# Shaping a nanobody against Arabidopsis FAD synthetase 1

The target, chloroplastic FAD synthetase 1 (RIBF1) from Arabidopsis thaliana: AEGLSPVAGGIVALGKFDALHIGHRELAIQAARIGTPYLLSFVGLAEVLGWKPRAPIVAKCDRKRVLSSWASYCGNIAPVEFEIEFASVRHLNPQQFVEKLSRELRVCGVVAGENYRFGYRASGDASELVRLCKDFGISAYIINSVMDKNQVSVNTEEEDSKSKERGQVSSTRVRHALAAGDVRYVTELLGRPHRVISRTRTQDLTSKRGRISLQTSSLLNLPPGNGVYKACSLIVGDKHPISCKVIVDTSNLYIETEEERFHNSDESQEFQLLGIEFG

The starting nanobody: ELQLVESGGGLVQAGGSLTVSCAASGRTFSDYAMGWSRQAPGKERELVAGITSGGSTYYADTVKGRFTISRDNAKNTLYLQMNSLKPEDTAMYYCAAKPSYWYDLPDDYDYWGQGTQVTVSG

A model of the two together, with the target as the first chain:
């Protein structure tokens, strides 16, 4: 027999996990209640389909940190991301995909949102996922959408006890909130402060009058819109976060802090990764 | 690459009907799942309807039974037929697209048009 797949016997959350927002976290939590939690992600989509890639919400190099932070919600087992090349599944109909989950990957169960679509031309829905999983002997669990709730005061008889729901938590909503510069709202949607990663030349980490200047082209993931962000943190390597103010404009990102040096003592490294948390 | 241009918006009386459309260019339209989102002043953007490349549809509860999404892959055009319009349907309507083969509906559109205004007067 073939060797075990990395997800054999596990519970796989299905979805598009570019934001790792609280809705994605809920899928992982539910998977962890059932068994060993995995997130199934597709890679290579843009290349196979000839599309221009866009900036990710979470930098690739930062995804493990985010998933590790979910361990406390997941019975002290951080979910693990399993990547499938999109080219290998692009033509599968829903039945063929579930067959792959069962026979090739040997998963024990799956977790998906109520609006989940899958298979060639998105021909499968959540109901079909449940039916097909039963046919192939794996468990399927459908999770209600996580709703974004915003408590507001409204008119007299409605206002005192009524919350106003803004809709489903989604990656689209995260991207729009980021573009608007609403980092507090982004924090609510993500369940964590948004962290932007920059691949920064070591020579650029020397503060001039308490200011570091970075080009937005050095960022590995999506920054918030142009604006001034006062309650930010700068993360350099394994050091404690440093309080800072961040100014974002079209071409540059400026970090203002009282620290003068932010790189490790190894001046031979040409580049370092710099984390910037907003909010 | 993929470009989306909406048209057909305008002023309409409550109870009336209106069709908005979205022309796609630059890429093969049939490879995309499409959707319509709307945003009223001071409110968050709301997904109104979606349609997969294979023709399966989704509707927000607020418009179900009144709105119909459709696509014409030969013309690279997406439509939203809006019937029984209410003042609360007043919004900027945006055409949106995402890869069709594996996605969570309704979520995470990659391409957006500039929008077309629909105003429903009472």
């Amino acid at each position: 027999a073939e060797g075990l797949s990395p997800v054999a016997g596990g519970i796989v959350a299905l979805g598009k996990f570019d934001a790792l927002h609280i809705g994605h976290r809920e899928l992982a939590i539910q998977a962890a209640r059932i068994g060993t939690p995995y997130l199934l992600s597709f890679v290579g989509l843009a290349e196979v389909l000839g599309w221009k890639p866009r900036a990710p919400i979470v930098a690739k190099c930062d995804r493990k940190r985010v998933l590790s932070s979910w361990a406390s919600y997941c019975g002290n087992i951080a979910p693990v991301e399993f990547e499938i090349e999109f080219a290998s599944v692009r033509h599968l109909n829903p039945q063929q995909f579930v067959e792959k989950l069962s026979r090739e990957l040997r998963v024990c169960g799956v977790v998906a949102g109520e609006n989940y679509r899958f298979g060639y031309r998105a021909s499968g829905d959540a109901s079909e996922l449940v039916r097909l999983c039963k046919d192939f002997g794996i468990s399927a669990y459908i999770i209600n959408s996580v709703m974004d709730k915003n408590q507001v005061s409204v008119n007299t008889e409605e206002e005192d006890s009524k919350s106003k729901e803004r809709g489903q938590v989604s990656s689209t909503r995260v991207r729009h909130a980021l573009a608007a510069g609403d980092v507090r709202y982004v924090t609510e949607l993500l369940g964590r402060p948004h962290r932007v990663i920059s691949r920064t030349r070591t020579q650029d980490l020397t503060s001039k009058r308490g200011r570091i200047s970075l080009q937005t082209s050095s960022l590995l993931n999506l920054p918030p819109g142009n604006g001034v962000y006062k309650a930010c943190s700068l993360i350099v390597g394994d050091k404690h976060p440093i309080s800072c103010k961040v100014i974002v404009d079209t071409s540059n990102l400026y970090i203002e802090t009282e620290e003068e040096r932010f790189h490790n003592s190894d001046e031979s490294q040409e580049f370092q990764l710099l984390g910037i948390e907003f909010g | 690459e993929l470009q989306l241009v909406e048209s057909g918006g305008g002023l309409v009386q409550a109870g009336g009907s209106l069709t908005v459309s979205c022309a796609a260019s630059g890429r093969t339209f049939s490879d995309y799942a499409m959707g319509w989102s709307r945003q009223a002043p001071g409110k968050e953007r709301e997904l109104v309807a979606g349609i997969t490349s294979g023709g399966s549809t989704y509707y927000a509860d607020t418009v179900k039974g009144r709105f119909t999404i459709s696509r014409d892959n030969a013309k690279n055009t997406l439509y939203l037929q809006m019937n029984s319009l209410k003042p609360e349907d007043t919004a900027m309507y945006y055409c949106a697209a995402k890869p069709s083969y594996w996605y969570d509906l309704p979520d995470d559109y990659d391409y957006w048009g500039q929008g077309t205004q629909v105003t429903v007067s009472g």

The site on the target mixes several kinds of surface. L45, L49 and W51 offer nonpolar contact, as do F42, F86, V89, F97 and F118. K16, R54, R117 and R121 bring positive charge, while N115, Q168, S171 and T172 can form hydrogen bonds.

All structures and outcomes here are computed predictions, with no binding measured. Residues are numbered sequentially along each chain, without an antibody numbering scheme. Every change is made to the binder, and each round starts from the best design so far.

## The binding loops and target N115 and Q168

The starting nanobody cannot be placed reliably on the target, so its CDR3 prolines have no known partners. What does P99L+P106S do to affinity?

It leaves predicted affinity about unchanged, and the starting design stays. The variant does settle into a pose, with L99 against target L49 and W51, and S106 touching target N115 and hydrogen bonding to Q168. These contacts look chemically sensible but bring no clear gain.

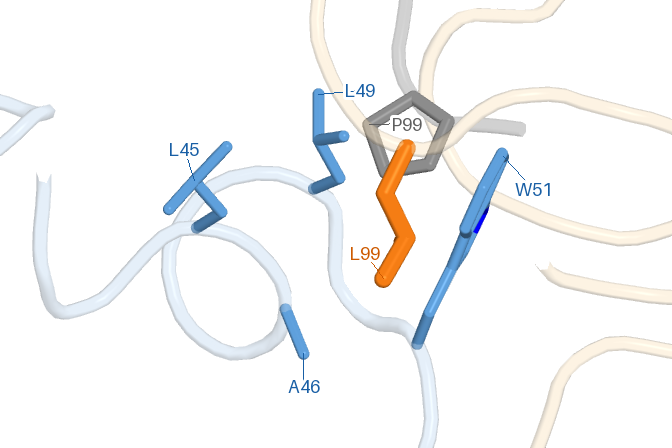
P99L is shown near target L45, L49 and W51, with the old side chain gray, the new one orange and target residues blue. Dashes in these pictures mark polar contacts in a single prediction; the text follows the consensus of the predictions, so the two can differ.

Binder A33, in CDR1, likewise has no defined contacts. Is binding impaired by A33Y+P106S?

Yes, it is predicted to be impaired, and the pair is dropped. This variant has no dependable pose either, so contacts cannot explain the loss.

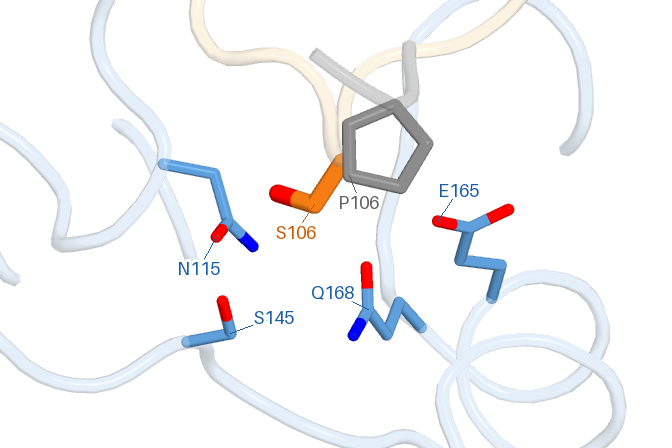
P106S is shown with target N115, S145, E165 and Q168.

Binder P106, still without known partners, now changes alone. Would you expect P106Y to destabilise the complex?

No, the modelled complex is slightly stabilised, and Y106 is carried forward. The tyrosine rests against target N115 and Q168. A side chain with a polar group may suit these amides better than proline does, and removing proline may also free the loop's backbone.

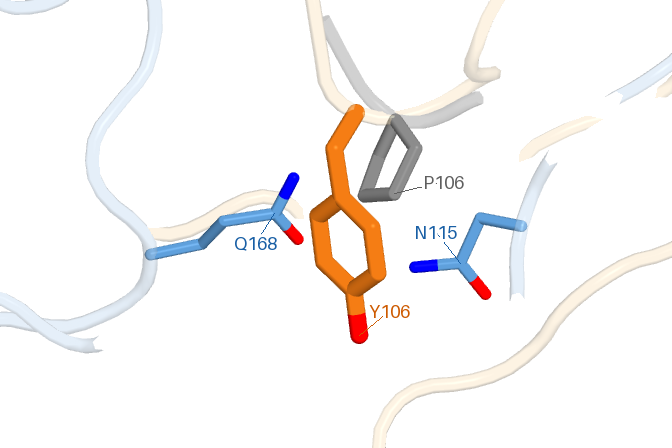
P106Y is shown beside target N115 and Q168.

Binder S56, in CDR2, hydrogen bonds to target R117, while Y106 lies against target N115 and Q168. Is S56D+Y106S worth pursuing?

Not for binding, which is predicted to stay about the same, so neither change is kept. D56 forms a salt bridge with target R117, and S106 hydrogen bonds to target Q168. Binder Y103, however, loses contact with target G15 and F42, which may offset the new charge pairing.

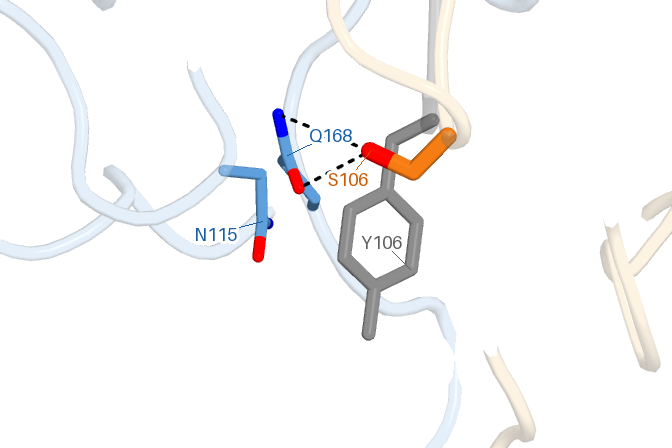
Y106S is shown beside target N115 and Q168.

## CDR3 and the surface around target K16 and R121

Binder S100 only grazes target R121 and A122. Does S100E gain or lose affinity compared with the best design so far?

Neither: computed affinity is conserved, and serine stays. E100 leans on target R121 without forming a salt bridge. Elsewhere, framework contacts appear while binder Y103 slips off target G15 and K16. Placing opposite charges close together does not guarantee a gain.

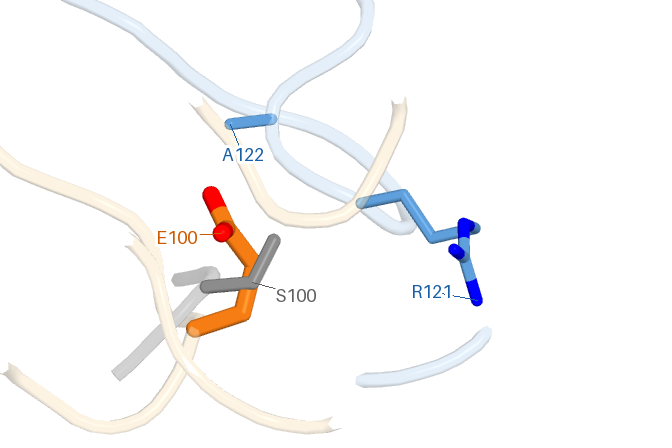
S100E is shown with target R121 and A122.

Binder L105 sits against target R117, and Y106 against target N115 and Q168. Does L105Y+Y106S do anything to binding at all?

Not really: the prediction is neutral, and the pair is set aside. Y105 meets target H21 and Q168 and hydrogen bonds to the backbone of target G23, while S106 just brushes Q168. Contacts also shift in the other loops, suggesting that the binder trades one fit for a comparable one.

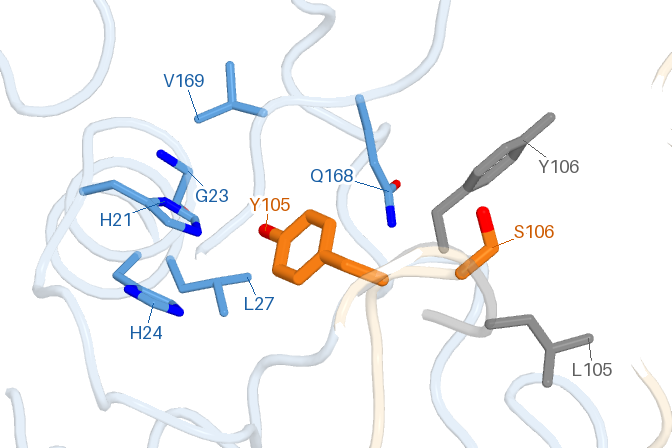
L105Y+Y106S is shown near target H21, G23 and Q168, with the old binder overlaid on the new pose.

Binder Y103 nestles against target G15, K16, F42 and L45, and its backbone hydrogen bonds to that of target R117. What does Y103E do to affinity?

It raises predicted affinity slightly, so E103 joins Y106 in the best design so far. The glutamate keeps the backbone bond and the contact with target K16, but gives up the ring's other packing. Its negative charge may suit the nearby lysine, although no salt bridge appears.

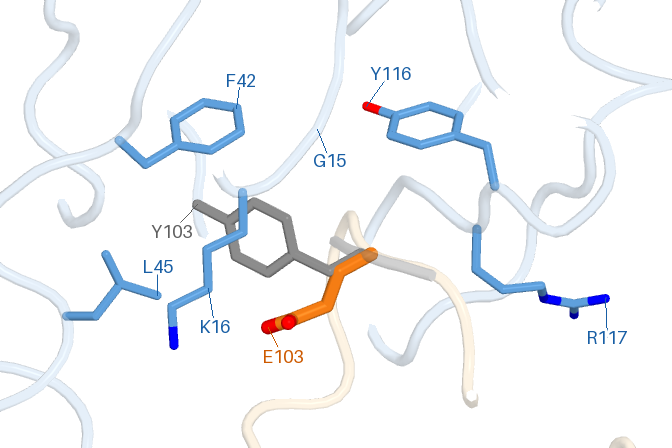
Y103E is shown among target G15, K16, F42, L45 and R117.

Binder E103 now touches target K16 and R117, Y106 meets target N115 and Q168, and the backbone of Y109 hydrogen bonds to target T172. Is binding impaired by E103Y+Y106S+Y109F?

Yes, predicted binding is impaired, and the changes are discarded. The variant no longer takes up a reliable position on the target. There are no new contacts to interpret, and no single change can be blamed.

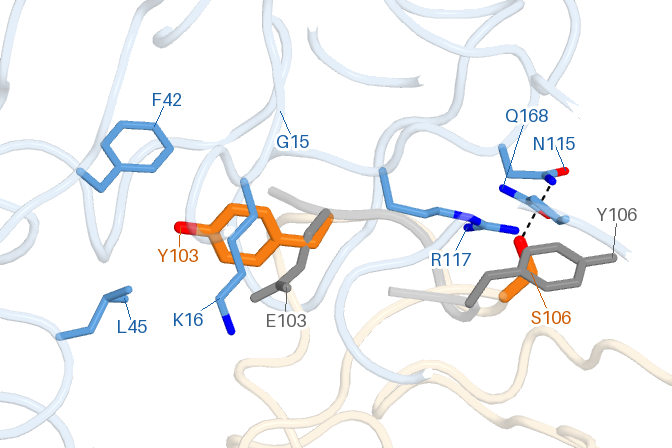
E103Y+Y106S is shown with target K16, F42, N115, R117 and Q168.

Binder S100 lightly touches target R121 and A122, while E103 and Y106 have the partners just described. Would you expect S100G+E103Y+Y106S to destabilise the complex?

Yes, the modelled complex is slightly destabilised, so E103 and Y106 remain, along with S100. Y103 regains target G15 and F42, but G100 stays at the margin and S106 scarcely reaches target Q168. Binder D107 also loses its packing against target S171, so a looser fit along this stretch may explain the small loss.

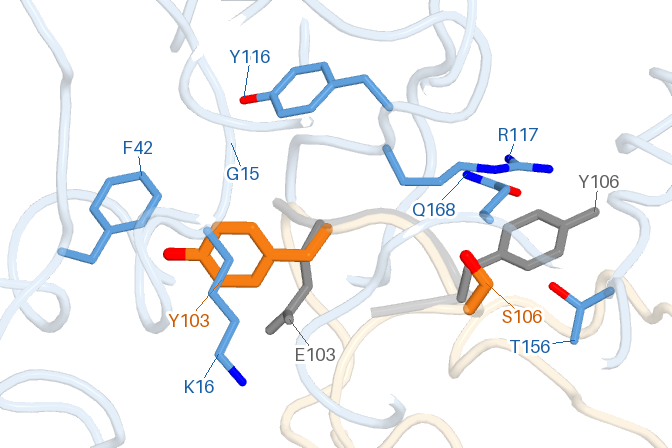
E103Y+Y106S is shown with target G15, K16, F42, R117 and Q168.

## The base of CDR3 and target W51

Binder T52 skims target R117, R121 and A122, Y106 contacts target N115 and Q168, and D110 lies against target W51 and R54. Is T52V+Y106T+D110Y worth pursuing?

Not for binding, which is computed to be about the same, and nothing is kept. Y110 retains the aspartate's neighbours and adds a hydrogen bond to the backbone of target K52. V52 presses against target A122, but T106 makes only faint contact, and binder W102 loses target F86. The gains and losses may cancel.

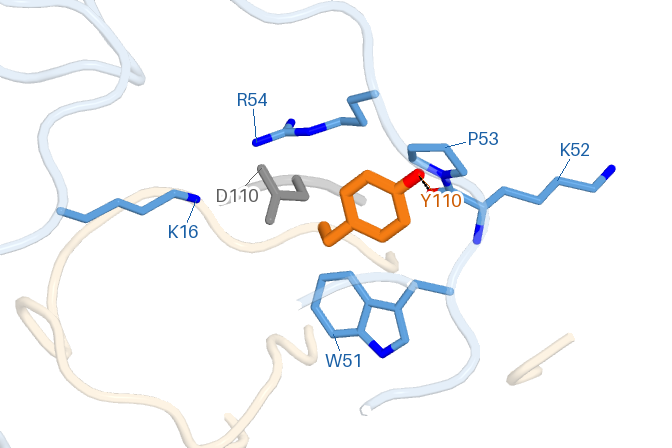
D110Y is shown near target W51, K52 and R54.

Binder K98 has no stable target partner, E103 contacts target K16 and R117, and Y106 contacts target N115 and Q168. Does K98G+E103Y+Y106S gain or lose affinity?

It gains predicted affinity and becomes the best design so far. G98 only brushes target W51, Y103 keeps the backbone bond to target R117, and S106 hydrogen bonds to target N115 and Q168. Further away, binder R45, T57 and Y58 pick up contacts with target R173, R117 and N115, respectively.

Replacing a long, positive side chain with flexible glycine may let CDR3 settle onto this basic site. The same E103Y+Y106S pair loses ground alongside Y109F or S100G, which points toward K98G, but no round tests that change alone.

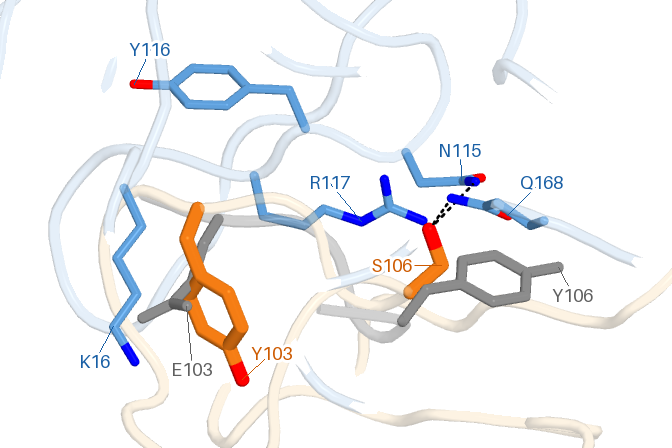
Y106S+E103Y is shown with target K16, N115, R117 and Q168.

## CDR1 and the flanks of CDR3

Binder R27, in CDR1, hydrogen bonds to the backbone of target G50. Does R27T do anything to binding at all?

Not really: it is predicted to be neutral, and arginine stays. The shorter threonine makes no lasting target contact, and some CDR3 contacts rearrange. The bond to target G50 therefore seems dispensable.

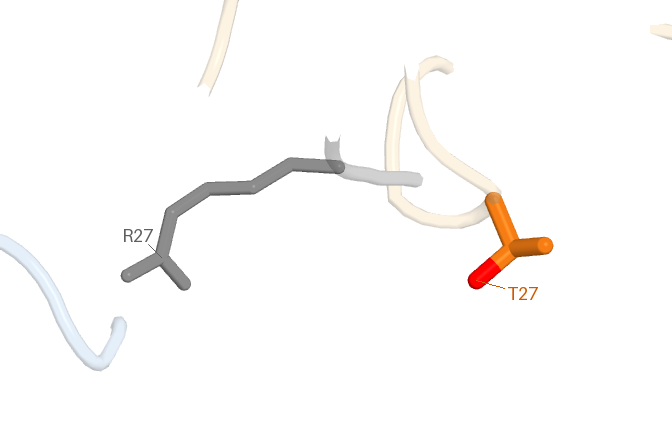
R27T is shown with the old binder overlaid on the new pose and no target residue near enough to draw.

Binder S100 sits at the edge of target R121 and A122, while Y101 rests on target F86, Y120 and R121. What does S100Y+Y101E do to affinity?

It leaves predicted affinity about where it is, and the pair is not adopted. Y100 reaches target K16 and L45, while E101 exchanges the old ring's packing for a salt bridge with target R90. The new interactions plausibly do no more than replace those lost.

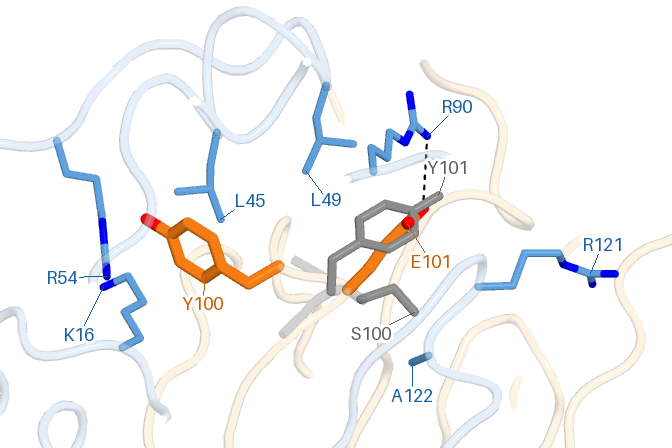
S100Y+Y101E is shown among target K16, L45, R90 and R121.

Binder Y109 hydrogen bonds through its backbone to target R54 and T172. Is binding impaired by Y109F?

Probably, though the prediction is uncertain, and tyrosine stays. F109 keeps the bond to target R54 but loses the one to T172. Binder R45 and S56 also lose contacts with the target. Removing a side-chain hydroxyl does not directly explain a lost backbone bond, so a shift in the loop or pose may be responsible.

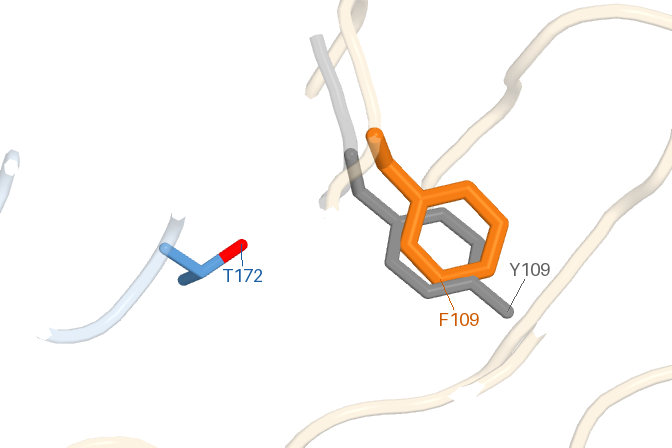
Y109F is shown beside target T172.

## The whole interface

The best design overall differs from the start by K98G+P106S: ELQLVESGGGLVQAGGSLTVSCAASGRTFSDYAMGWSRQAPGKERELVAGITSGGSTYYADTVKGRFTISRDNAKNTLYLQMNSLKPEDTAMYYCAAGPSYWYDLSDDYDYWGQGTQVTVSG

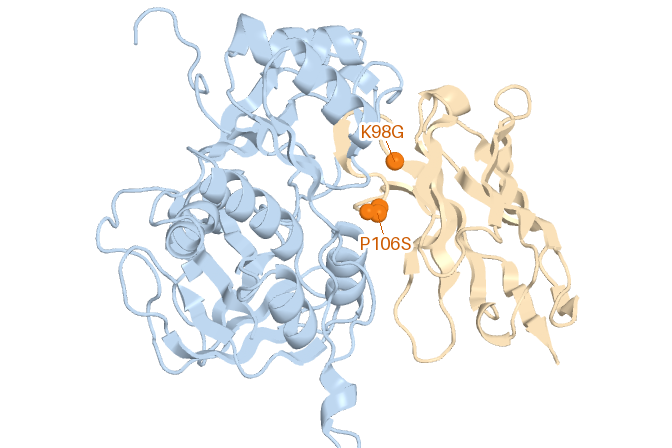
The whole complex is shown with the target pale blue, the binder pale orange and the side chains that differ from the start as orange spheres.

This design is predicted to bind far better than the start, although its modelled interface is still weak.

The predictions favor an interface carried by CDR3. The large aromatic W102, never varied here, lies among target F42, F86, V89, F97 and F118, with binder P99 and Y101 packing nearby. Acidic D108 and D110 pair with target K16 and R54, and D107 hydrogen bonds to target H21, H24 and S171. The backbones of binder residues 103 and 105 bond to target R117 and N115, while CDR2 holds target R117 and R121.

Among the varied binder positions, the predictions favor glycine at 98 combined with tyrosine at 103 and a small hydrogen-bonding serine at 106, and probably tyrosine at 109. They argue against A33Y+P106S, and against E103Y+Y106S combined with S100G or Y109F while K98 remains. They also give little reason to add a salt bridge or a larger ring when it costs contacts elsewhere.